The target is 8-oxo-dGTP diphosphatase from Cytophaga: MTDLPTIAVVCAVIKQQDSYFIAQRSAKMKMPLKWEFPGGKVEKGETNAQAIMREMKEEFDVNVEVIQEHPFYLHQYPNFILQLSPMEVEITSGKLTLKEHANYRWVAVKDLFTYDFSEGDVNIVKALNKRDKALNQ

The starting design is a 65-residue minibinder: LKLYDGVDELFEERLESFSVFLTDEQIDEAKDVYKETKKYADLPNKETAIAFIFEILYNIVDDIK

This is the structural model for those sequences.
Amino acid sequence: MTDLPTIAVVCAVIKQQDSYFIAQRSAKMKMPLKWEFPGGKVEKGETNAQAIMREMKEEFDVNVEVIQEHPFYLHQYPNFILQLSPMEVEITSGKLTLKEHANYRWVAVKDLFTYDFSEGDVNIVKALNKRDKALNQ
Amino acid sequence: LKLYDGVDELFEERLESFSVFLTDEQIDEAKDVYKETKKYADLPNKETAIAFIFEILYNIVDDIK
């Protein structure tokens, strides 16, 4: 058997006006104080859309709808594979509230690289920069 | 009930690979859950032991990216 178990994870890509939502991890989290596109594990019985809607409600007290699912990234660890699916969403209701994260920001794509992102989210920053360059050509 | 002979070593090995995503408190919790639930587990081979251990670690890890 060559198949490792997969842990599915989603994260939120939210664009408003030319800025993206990023959140700062708390001091008590792994990779403390790093910036990220927030999200979490896809639980048993959930779709990716259901997972990101639940996570955004739990972490920020907002309701979201999925606009599109971005291509996933695979990260292989010795005993499992992490599948990260960025979910582009929009906030439909609620007021952003910090329930677990230390902070949040709305940041233009050109400025995303100035933030100290968790390593797993750097590929998302790169993809968003490529998308922006393509749109401006 | 049967326990795969290498299950304790396997648990330590798998816990180590997850530890990059776990706090010290979560590592202790994993060890406690493993000790308690192993008493009732039927793990006749390595494959069942792997699945058992993965379920424990998966349910404990909260912050994984």
């Amino acid at each position: 058997m060559t198949d490792l178990p997969t842990i599915a994870v989603v994260c939120a890509v939210i664009k408003q006006q030319d800025s993206y939502f990023i959140a700062q991890r708390s001091a008590k989290m792994k990779m403390p104080l790093k910036w990220e596109f927030p999200g979490g594990k896809v639980e048993k019985g959930e779709t990716n859309a259901q997972a990101i809607m639940r996570e955004m409600k739990e972490e920020f007290d907002v309701n979201v709808e999925v606009i599109q699912e971005h291509p996933f990234y695979l990260h292989q660890y010795p005993n499992f594979i992490l599948q990260l699916s960025p979910m582009e969403v929009e906030i439909t209701s609620g007021k952003l509230t910090l329930k677990e994260h230390a902070n949040y920001r709305w940041v233009a794509v050109k400025d995303l690289f100035t933030y100290d992102f968790s390593e797993g989210d750097v590929n998302i920053v790169k993809a968003l920069n490529k998308r922006d360059k393509a749109l401006n050509q | 009930l049967k326990l795969y002979d290498g299950v304790d070593e396997l648990f330590e090995e798998r816990l180590e690979s997850f530890s990059v995503f776990l706090t010290d408190e979560q590592i202790d919790e994993a060890k406690d859950v493993y000790k308690e639930t192993k008493k009732y587990a039927d793990l006749p081979n390595k494959e069942t032991a792997i699945a058992f251990i993965f379920e424990i670690l998966y349910n404990i890890v909260d912050d994984i990216k």

The site combines a largely nonpolar patch (target Pro5, Ile7, Tyr77, Phe80 and Leu82) with polar and charged residues. The binder's first helix lies against target Tyr77, Asn79 and Phe80, its third helix meets Pro5, Ile7 and Lys41, and its tail forms salt bridges with Arg25, Glu36 and Asp121. All structures and changes in binding here are computed, not measured.

## Mutant 1: position 54

For phenylalanine 54 to methionine, the predicted effect on binding is strongly unfavorable. Binder Phe54, in the third helix, rests against target Pro5 and Ile7, whereas the mutant cannot be reliably placed on the target. A flexible chain may be a poor substitute for the flat ring. The starting design stays.

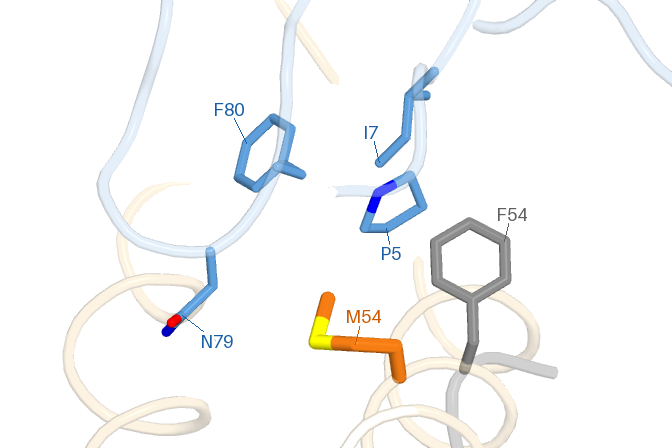
Phenylalanine 54 to methionine, with the old side chain gray, the new one orange, and target Pro5, Ile7, Asn79 and Phe80 blue. These views use one predicted model apiece and draw its polar contacts as dashes; the text goes by what most predictions agree on, which may be fewer bonds.

## Mutant 2: position 14

Carrying arginine 14 to phenylalanine, the binder is predicted to bind far better than the starting design. This first-helix position loses its hydrogen bond to target Asn79 but still lies against it, and binder Ser17 gains contact with target Phe80. A rigid, uncharged surface may be worth more here than the hydrogen bond. Phe14 is carried forward.

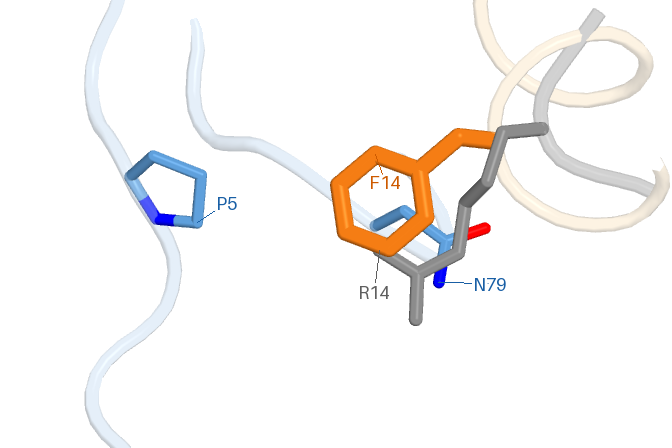
Arginine 14 to phenylalanine, with target Pro5 and Asn79.

## Mutant 3: position 25

The glutamate 25 to aspartate mutant is expected to bind about as tightly as the best design so far. The substitution preserves the charge, and neither side chain makes lasting contact with the target from the second helix. Glu25 stays.

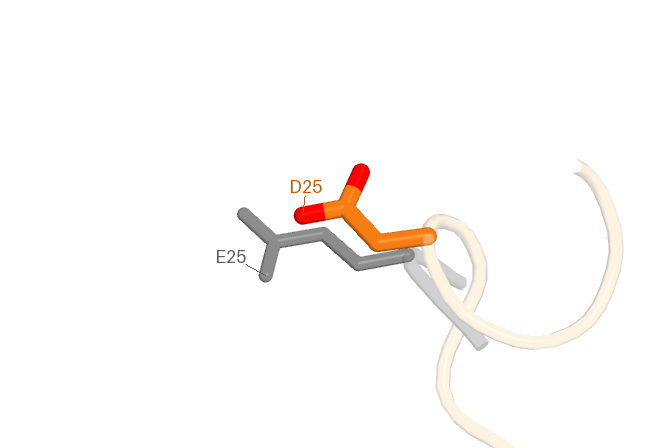
Glutamate 25 to aspartate, with no target residue near enough to draw.

## Mutant 4: position 22

Leucine 22 to methionine sends predicted binding down. This loop residue keeps its backbone hydrogen bond to target Lys30, but binder Val61 stops packing against target Lys41, so the cost may be indirect. Leu22 stays.

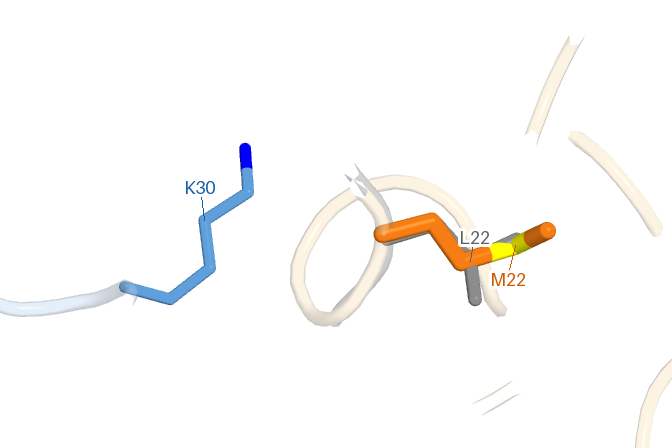
Leucine 22 to methionine, with target Lys30.

## Mutant 5: position 54

Phenylalanine 54 to leucine greatly destabilizes the modelled complex. Leucine still reaches target Pro5 but loses Ile7. Together with the methionine result, this suggests that hydrophobicity is not enough without the ring's size and shape. Phe54 stays.

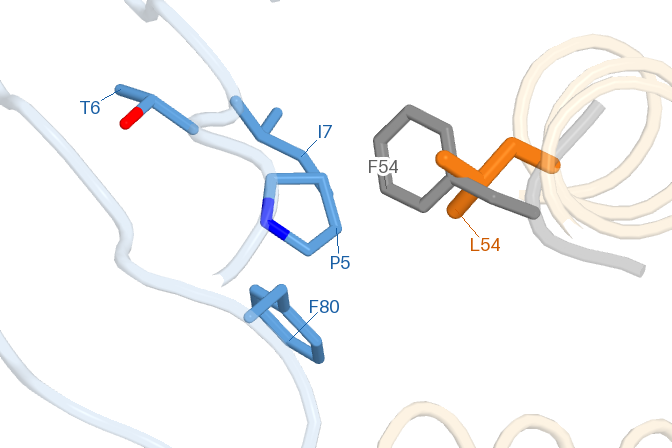
Phenylalanine 54 to leucine, with target Pro5, Thr6, Ile7 and Phe80.

## Mutant 6: positions 58 and 63

For tyrosine 58 to serine with aspartate 63 to threonine, the computed verdict is unfavorable. Binder Ser58 retains contact with target Ile7 and the backbone hydrogen bond to Lys41, but loses tyrosine's packing against Lys41 and its hydrogen bond to the Val42 backbone. In the tail, neutral Thr63 gives up the salt bridge to target Arg25. Either substitution could be responsible, and neither is kept.

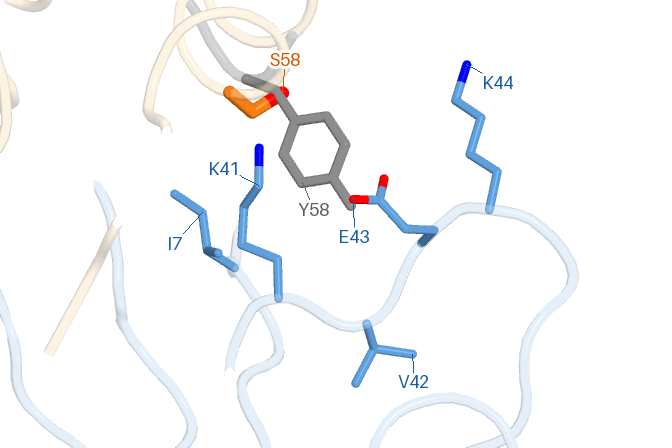
Tyrosine 58 to serine, with target Ile7, Lys41 and Val42.

## Mutant 7: positions 19, 55 and 58

With serine 19 to glycine, glutamate 55 to asparagine and tyrosine 58 to tryptophan, predicted binding is severely impaired. Binder Trp58 reaches target Glu43 and Lys44 but loses the hydrogen bond to Val42. Binder Asn55 cannot keep the salt bridge to target Lys44, and binder Ser17 trades target Asn79 and Phe80 for Tyr77. Glycine might also loosen the first helix. The causes cannot be separated, and all three are dropped.

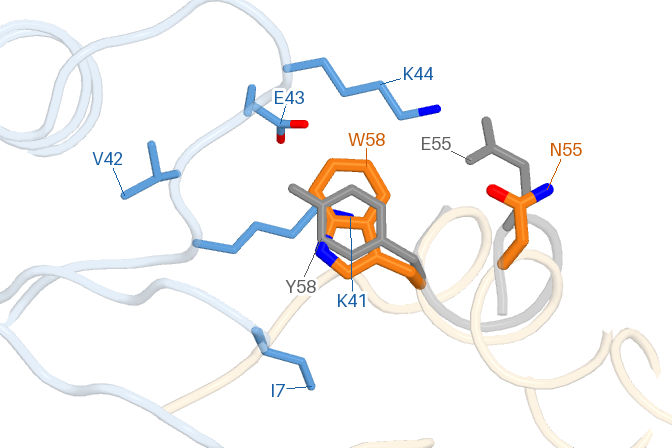
Tyrosine 58 to tryptophan and glutamate 55 to asparagine, with target Ile7 and Lys41 through Lys44.

## Mutant 8: positions 17 and 58

The mutant combining serine 17 to threonine and tyrosine 58 to alanine is expected to bind more tightly than the best design so far. Binder Thr17 still contacts target Asn79 and Phe80 and hydrogen bonds to Asn79, though no longer to its backbone. Binder Ala58 retains target Ile7 and the backbone hydrogen bond to Lys41.

Packing against target Lys41 recedes, while binder Glu13, Ile50 and Phe54 pick up target Asn79, Pro5 and Thr6, respectively. Threonine's extra methyl group or alanine's preference for helices could help seat the binder. Both are carried forward.

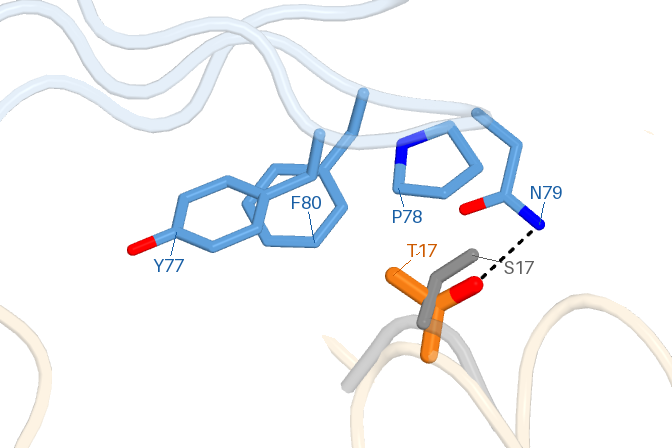
Serine 17 to threonine, with target Tyr77, Pro78, Asn79 and Phe80.

## Mutant 9: positions 54 and 61

Phenylalanine 54 to tyrosine plus valine 61 to glutamine lowers predicted binding. The binder sits differently: Tyr54 leaves the patch around target Ile7 for His70, Pro71 and Arg131, while binder Gln61 leaves target Lys41 for Pro71 and Phe72. A hydroxyl may suit the original nonpolar patch poorly, though glutamine could also drive the move. Neither is kept.

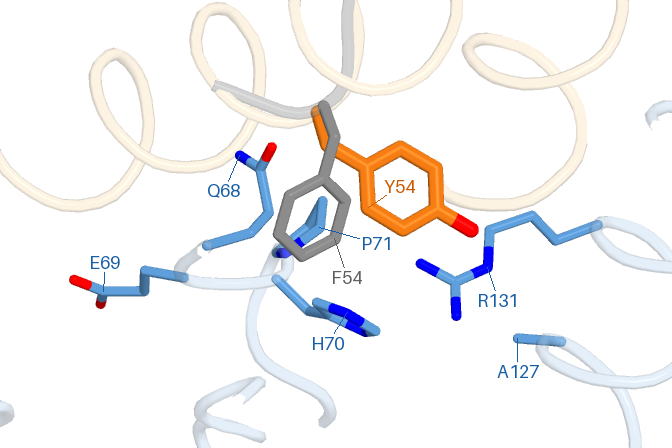
Phenylalanine 54 to tyrosine, with the old binder laid onto the new pose near target His70, Pro71 and Arg131.

## Mutant 10: position 22

Leucine 22 to methionine, now alongside Thr17 and Ala58, again destabilizes the modelled complex. The backbone hydrogen bond to target Lys30 persists, and binder Ile64 even regains target Lys41, so the contacts do not explain the loss. Leu22 stays.

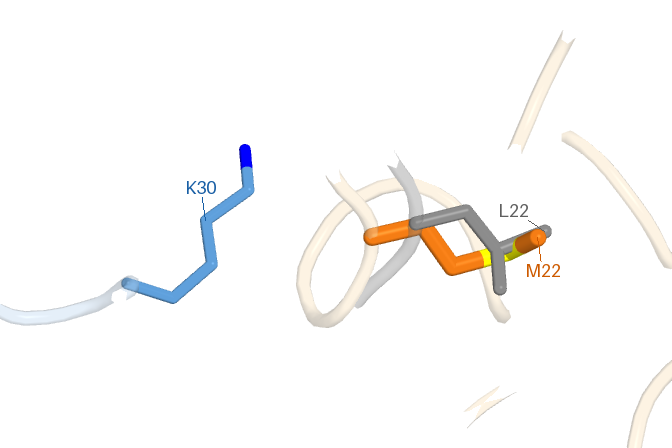
Leucine 22 to methionine, beside target Lys30.

## Mutant 11: positions 20, 23 and 51

For valine 20 to glutamine, threonine 23 to glycine and alanine 51 to arginine, the predicted verdict is neutral. Binder Gln20 makes a backbone hydrogen bond to target Lys30, which valine only grazes. The other positions have no lasting target contact before or after. None is kept.

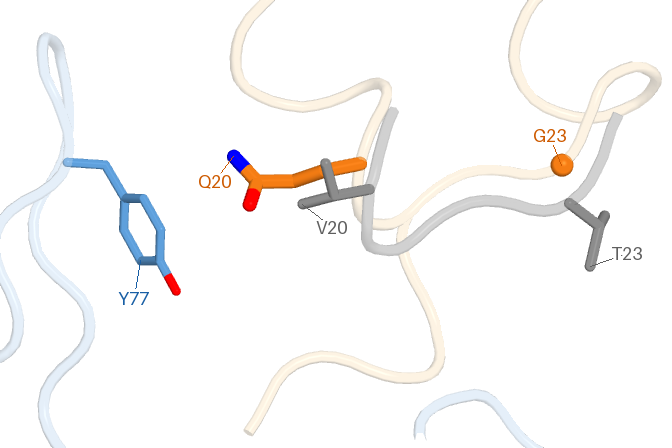
Valine 20 to glutamine and threonine 23 to glycine, with target Tyr77.

## Mutant 12: position 50

Carrying isoleucine 50 to serine, the binder is essentially unchanged in predicted binding. This third-helix position loses target Pro5, and binder Phe21 and Phe54 lose target Phe80 and Thr6, respectively. These particular contacts appear dispensable, but with no gain, Ile50 stays.

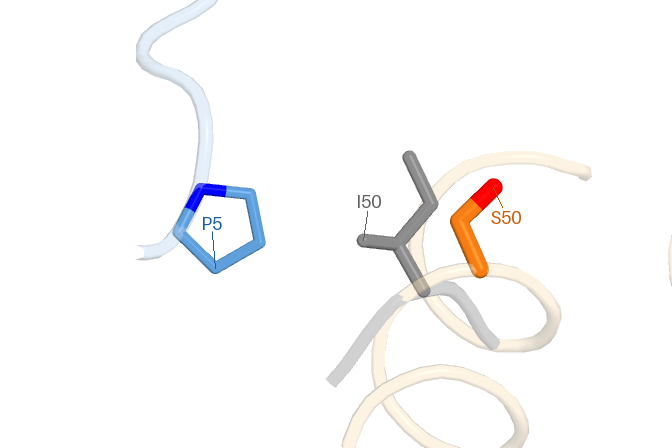
Isoleucine 50 to serine, with target Pro5.

## Mutant 13: positions 16 and 50

The mutant pairing glutamate 16 to lysine with isoleucine 50 to serine is expected to roughly match the best design so far. Contact with target Pro5 again disappears, and the charge reversal falls on a first-helix position that does not engage the target. Neither is kept.

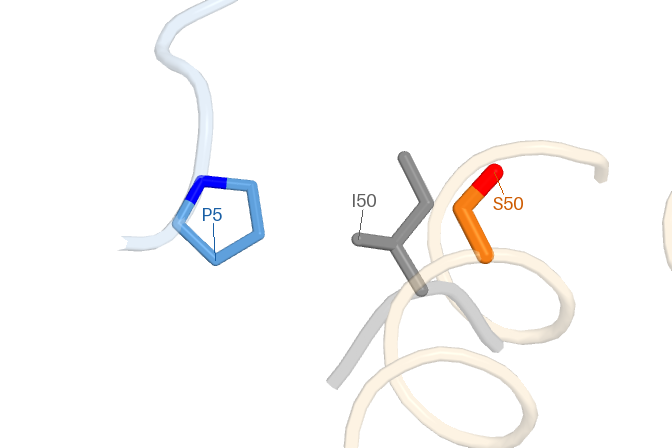
Isoleucine 50 to serine, beside target Pro5.

## Mutant 14: positions 14 and 60

Phenylalanine 14 to glutamine with isoleucine 60 to glutamate sends predicted binding sharply down, and no dependable bound structure emerges. Losing the ring against target Asn79 is a plausible cause. However, binder Ile60, which only brushes target Lys41, might support the binder's own fold. Both substitutions are dropped.

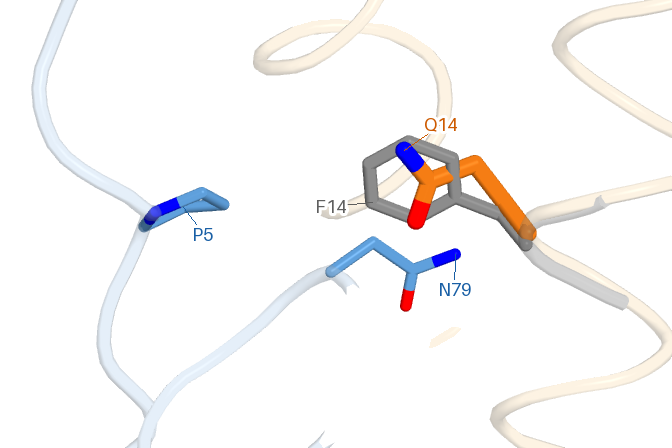
Phenylalanine 14 to glutamine, laid onto the earlier design's pose near target Pro5 and Asn79.

## Mutant 15: positions 13, 54 and 60

Together, glutamate 13 to histidine, phenylalanine 54 to methionine and isoleucine 60 to aspartate are predicted to destabilize the complex greatly. The binder's placement becomes uncertain, including Glu13's former backbone hydrogen bond to target Asn79. Met54 alone has a similar effect in the starting design, so it may be sufficient here. None is kept.

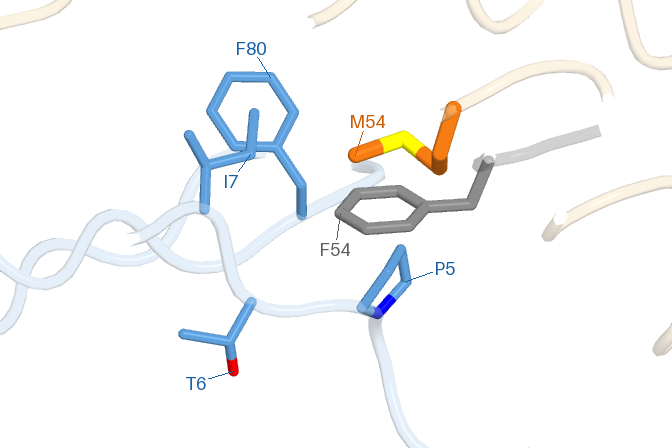
Phenylalanine 54 to methionine, with target Pro5, Thr6, Ile7 and Phe80.

## Mutant 16: positions 20, 32 and 59

For valine 20 to glutamine, aspartate 32 to arginine and asparagine 59 to aspartate, the computed verdict is favorable. Binder Gln20 adds a light touch on target Tyr77, binder position 32 still makes no lasting contact, and binder Asp59 loses a backbone hydrogen bond to target Lys41. A negative charge near that lysine might help, but the contacts offer no clear explanation. All three are carried forward.

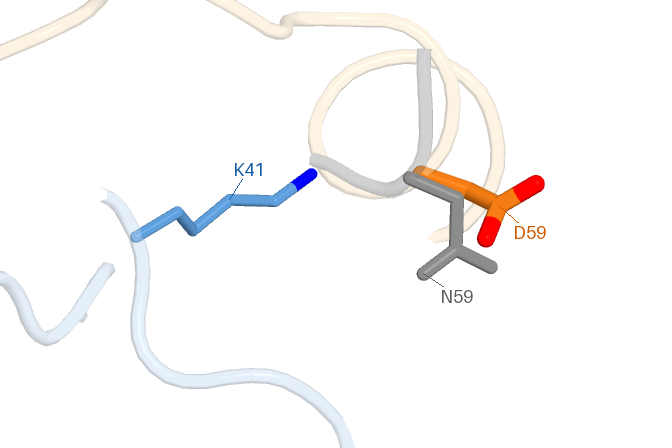
Asparagine 59 to aspartate, with target Lys41.

## Mutant 17: positions 14, 20 and 22

With phenylalanine 14 to methionine, glutamine 20 to proline and leucine 22 to methionine, predicted binding is badly impaired. Binder Met14 still meets target Asn79, but binder Glu13 and Thr17 lose their hold on it. Proline may distort the first helix, the ring is gone, and Met22 is unfavorable alone, so each could contribute. None is kept.

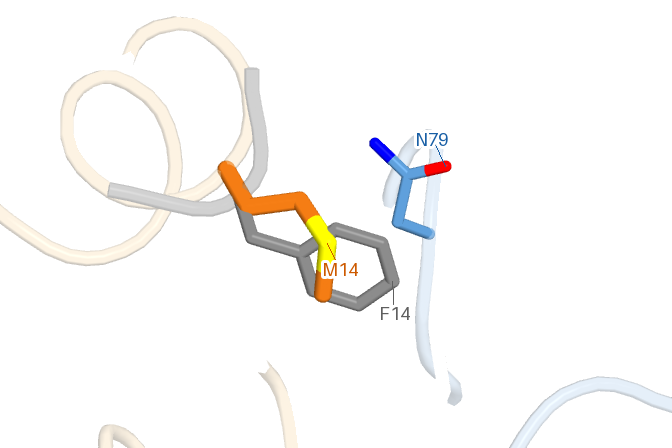
Phenylalanine 14 to methionine, with target Asn79.

## Mutant 18: position 21

The phenylalanine 21 to tyrosine mutant is expected to bind far less tightly than the best design so far. Binder Phe21, in the first helix, nestles against target Tyr77 and Phe80. Tyrosine adds a hydrogen bond to Tyr77 but loses Phe80, suggesting that accommodating the hydroxyl disturbs this aromatic cluster. Phe21 stays.

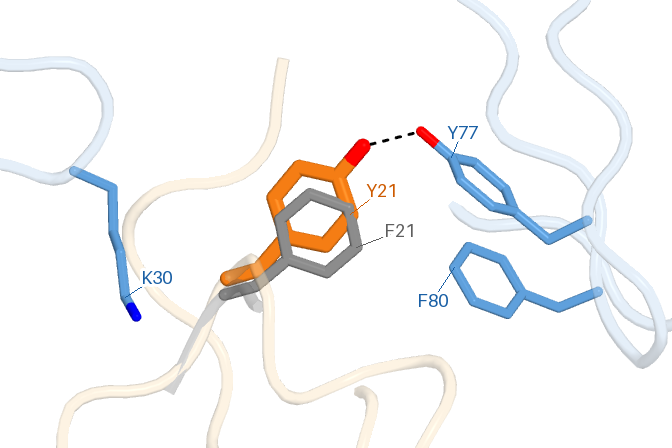
Phenylalanine 21 to tyrosine, with target Lys30, Tyr77 and Phe80.

## The final design

Mutant 16 is the overall best, with a confidently modelled interface and far better predicted binding than the start. It carries Phe14, Thr17, Gln20, Arg32, Ala58 and Asp59: LKLYDGVDELFEEFLETFSQFLTDEQIDEAKRVYKETKKYADLPNKETAIAFIFEILADIVDDIK

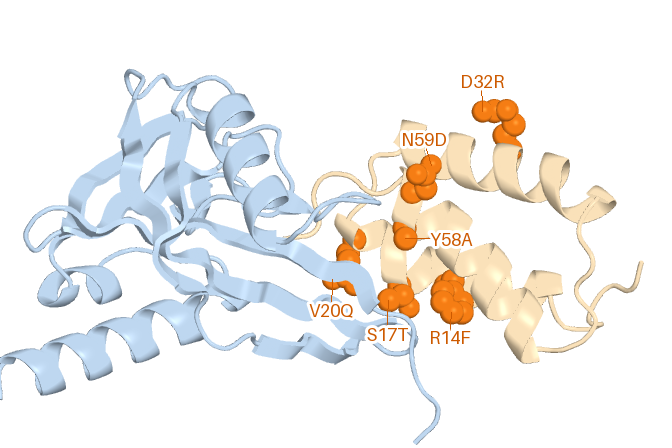
The final complex, with the target pale blue, the binder pale orange and the substituted side chains as orange spheres.

The predictions favor phenylalanine at three binder positions: 54 over target Pro5 and Ile7, 21 against target Tyr77 and Phe80, and 14 beside target Asn79. Binder Thr17 and Ala58 are favored as a pair, and Gln20, Arg32 and Asp59 as a group. Binder positions 16, 23, 25, 50 and 51 tolerate the substitutions tried.

The modelled interface also uses nonpolar binder Phe18 and Ile64 against target Ile7 and Phe80. Salt bridges join binder Glu55 to target Lys44, binder Asp63 to target Arg25, and binder Lys65 to target Glu36 and Asp121, though none of these positions is tested alone.

The predictions argue against methionine or leucine at binder position 54, tyrosine at 21 and methionine at 22. Less certainly, since the evidence comes from combined substitutions, they also disfavor removing the acids at 55 and 63, adding an acid at 60, or putting glycine or proline in the first helix.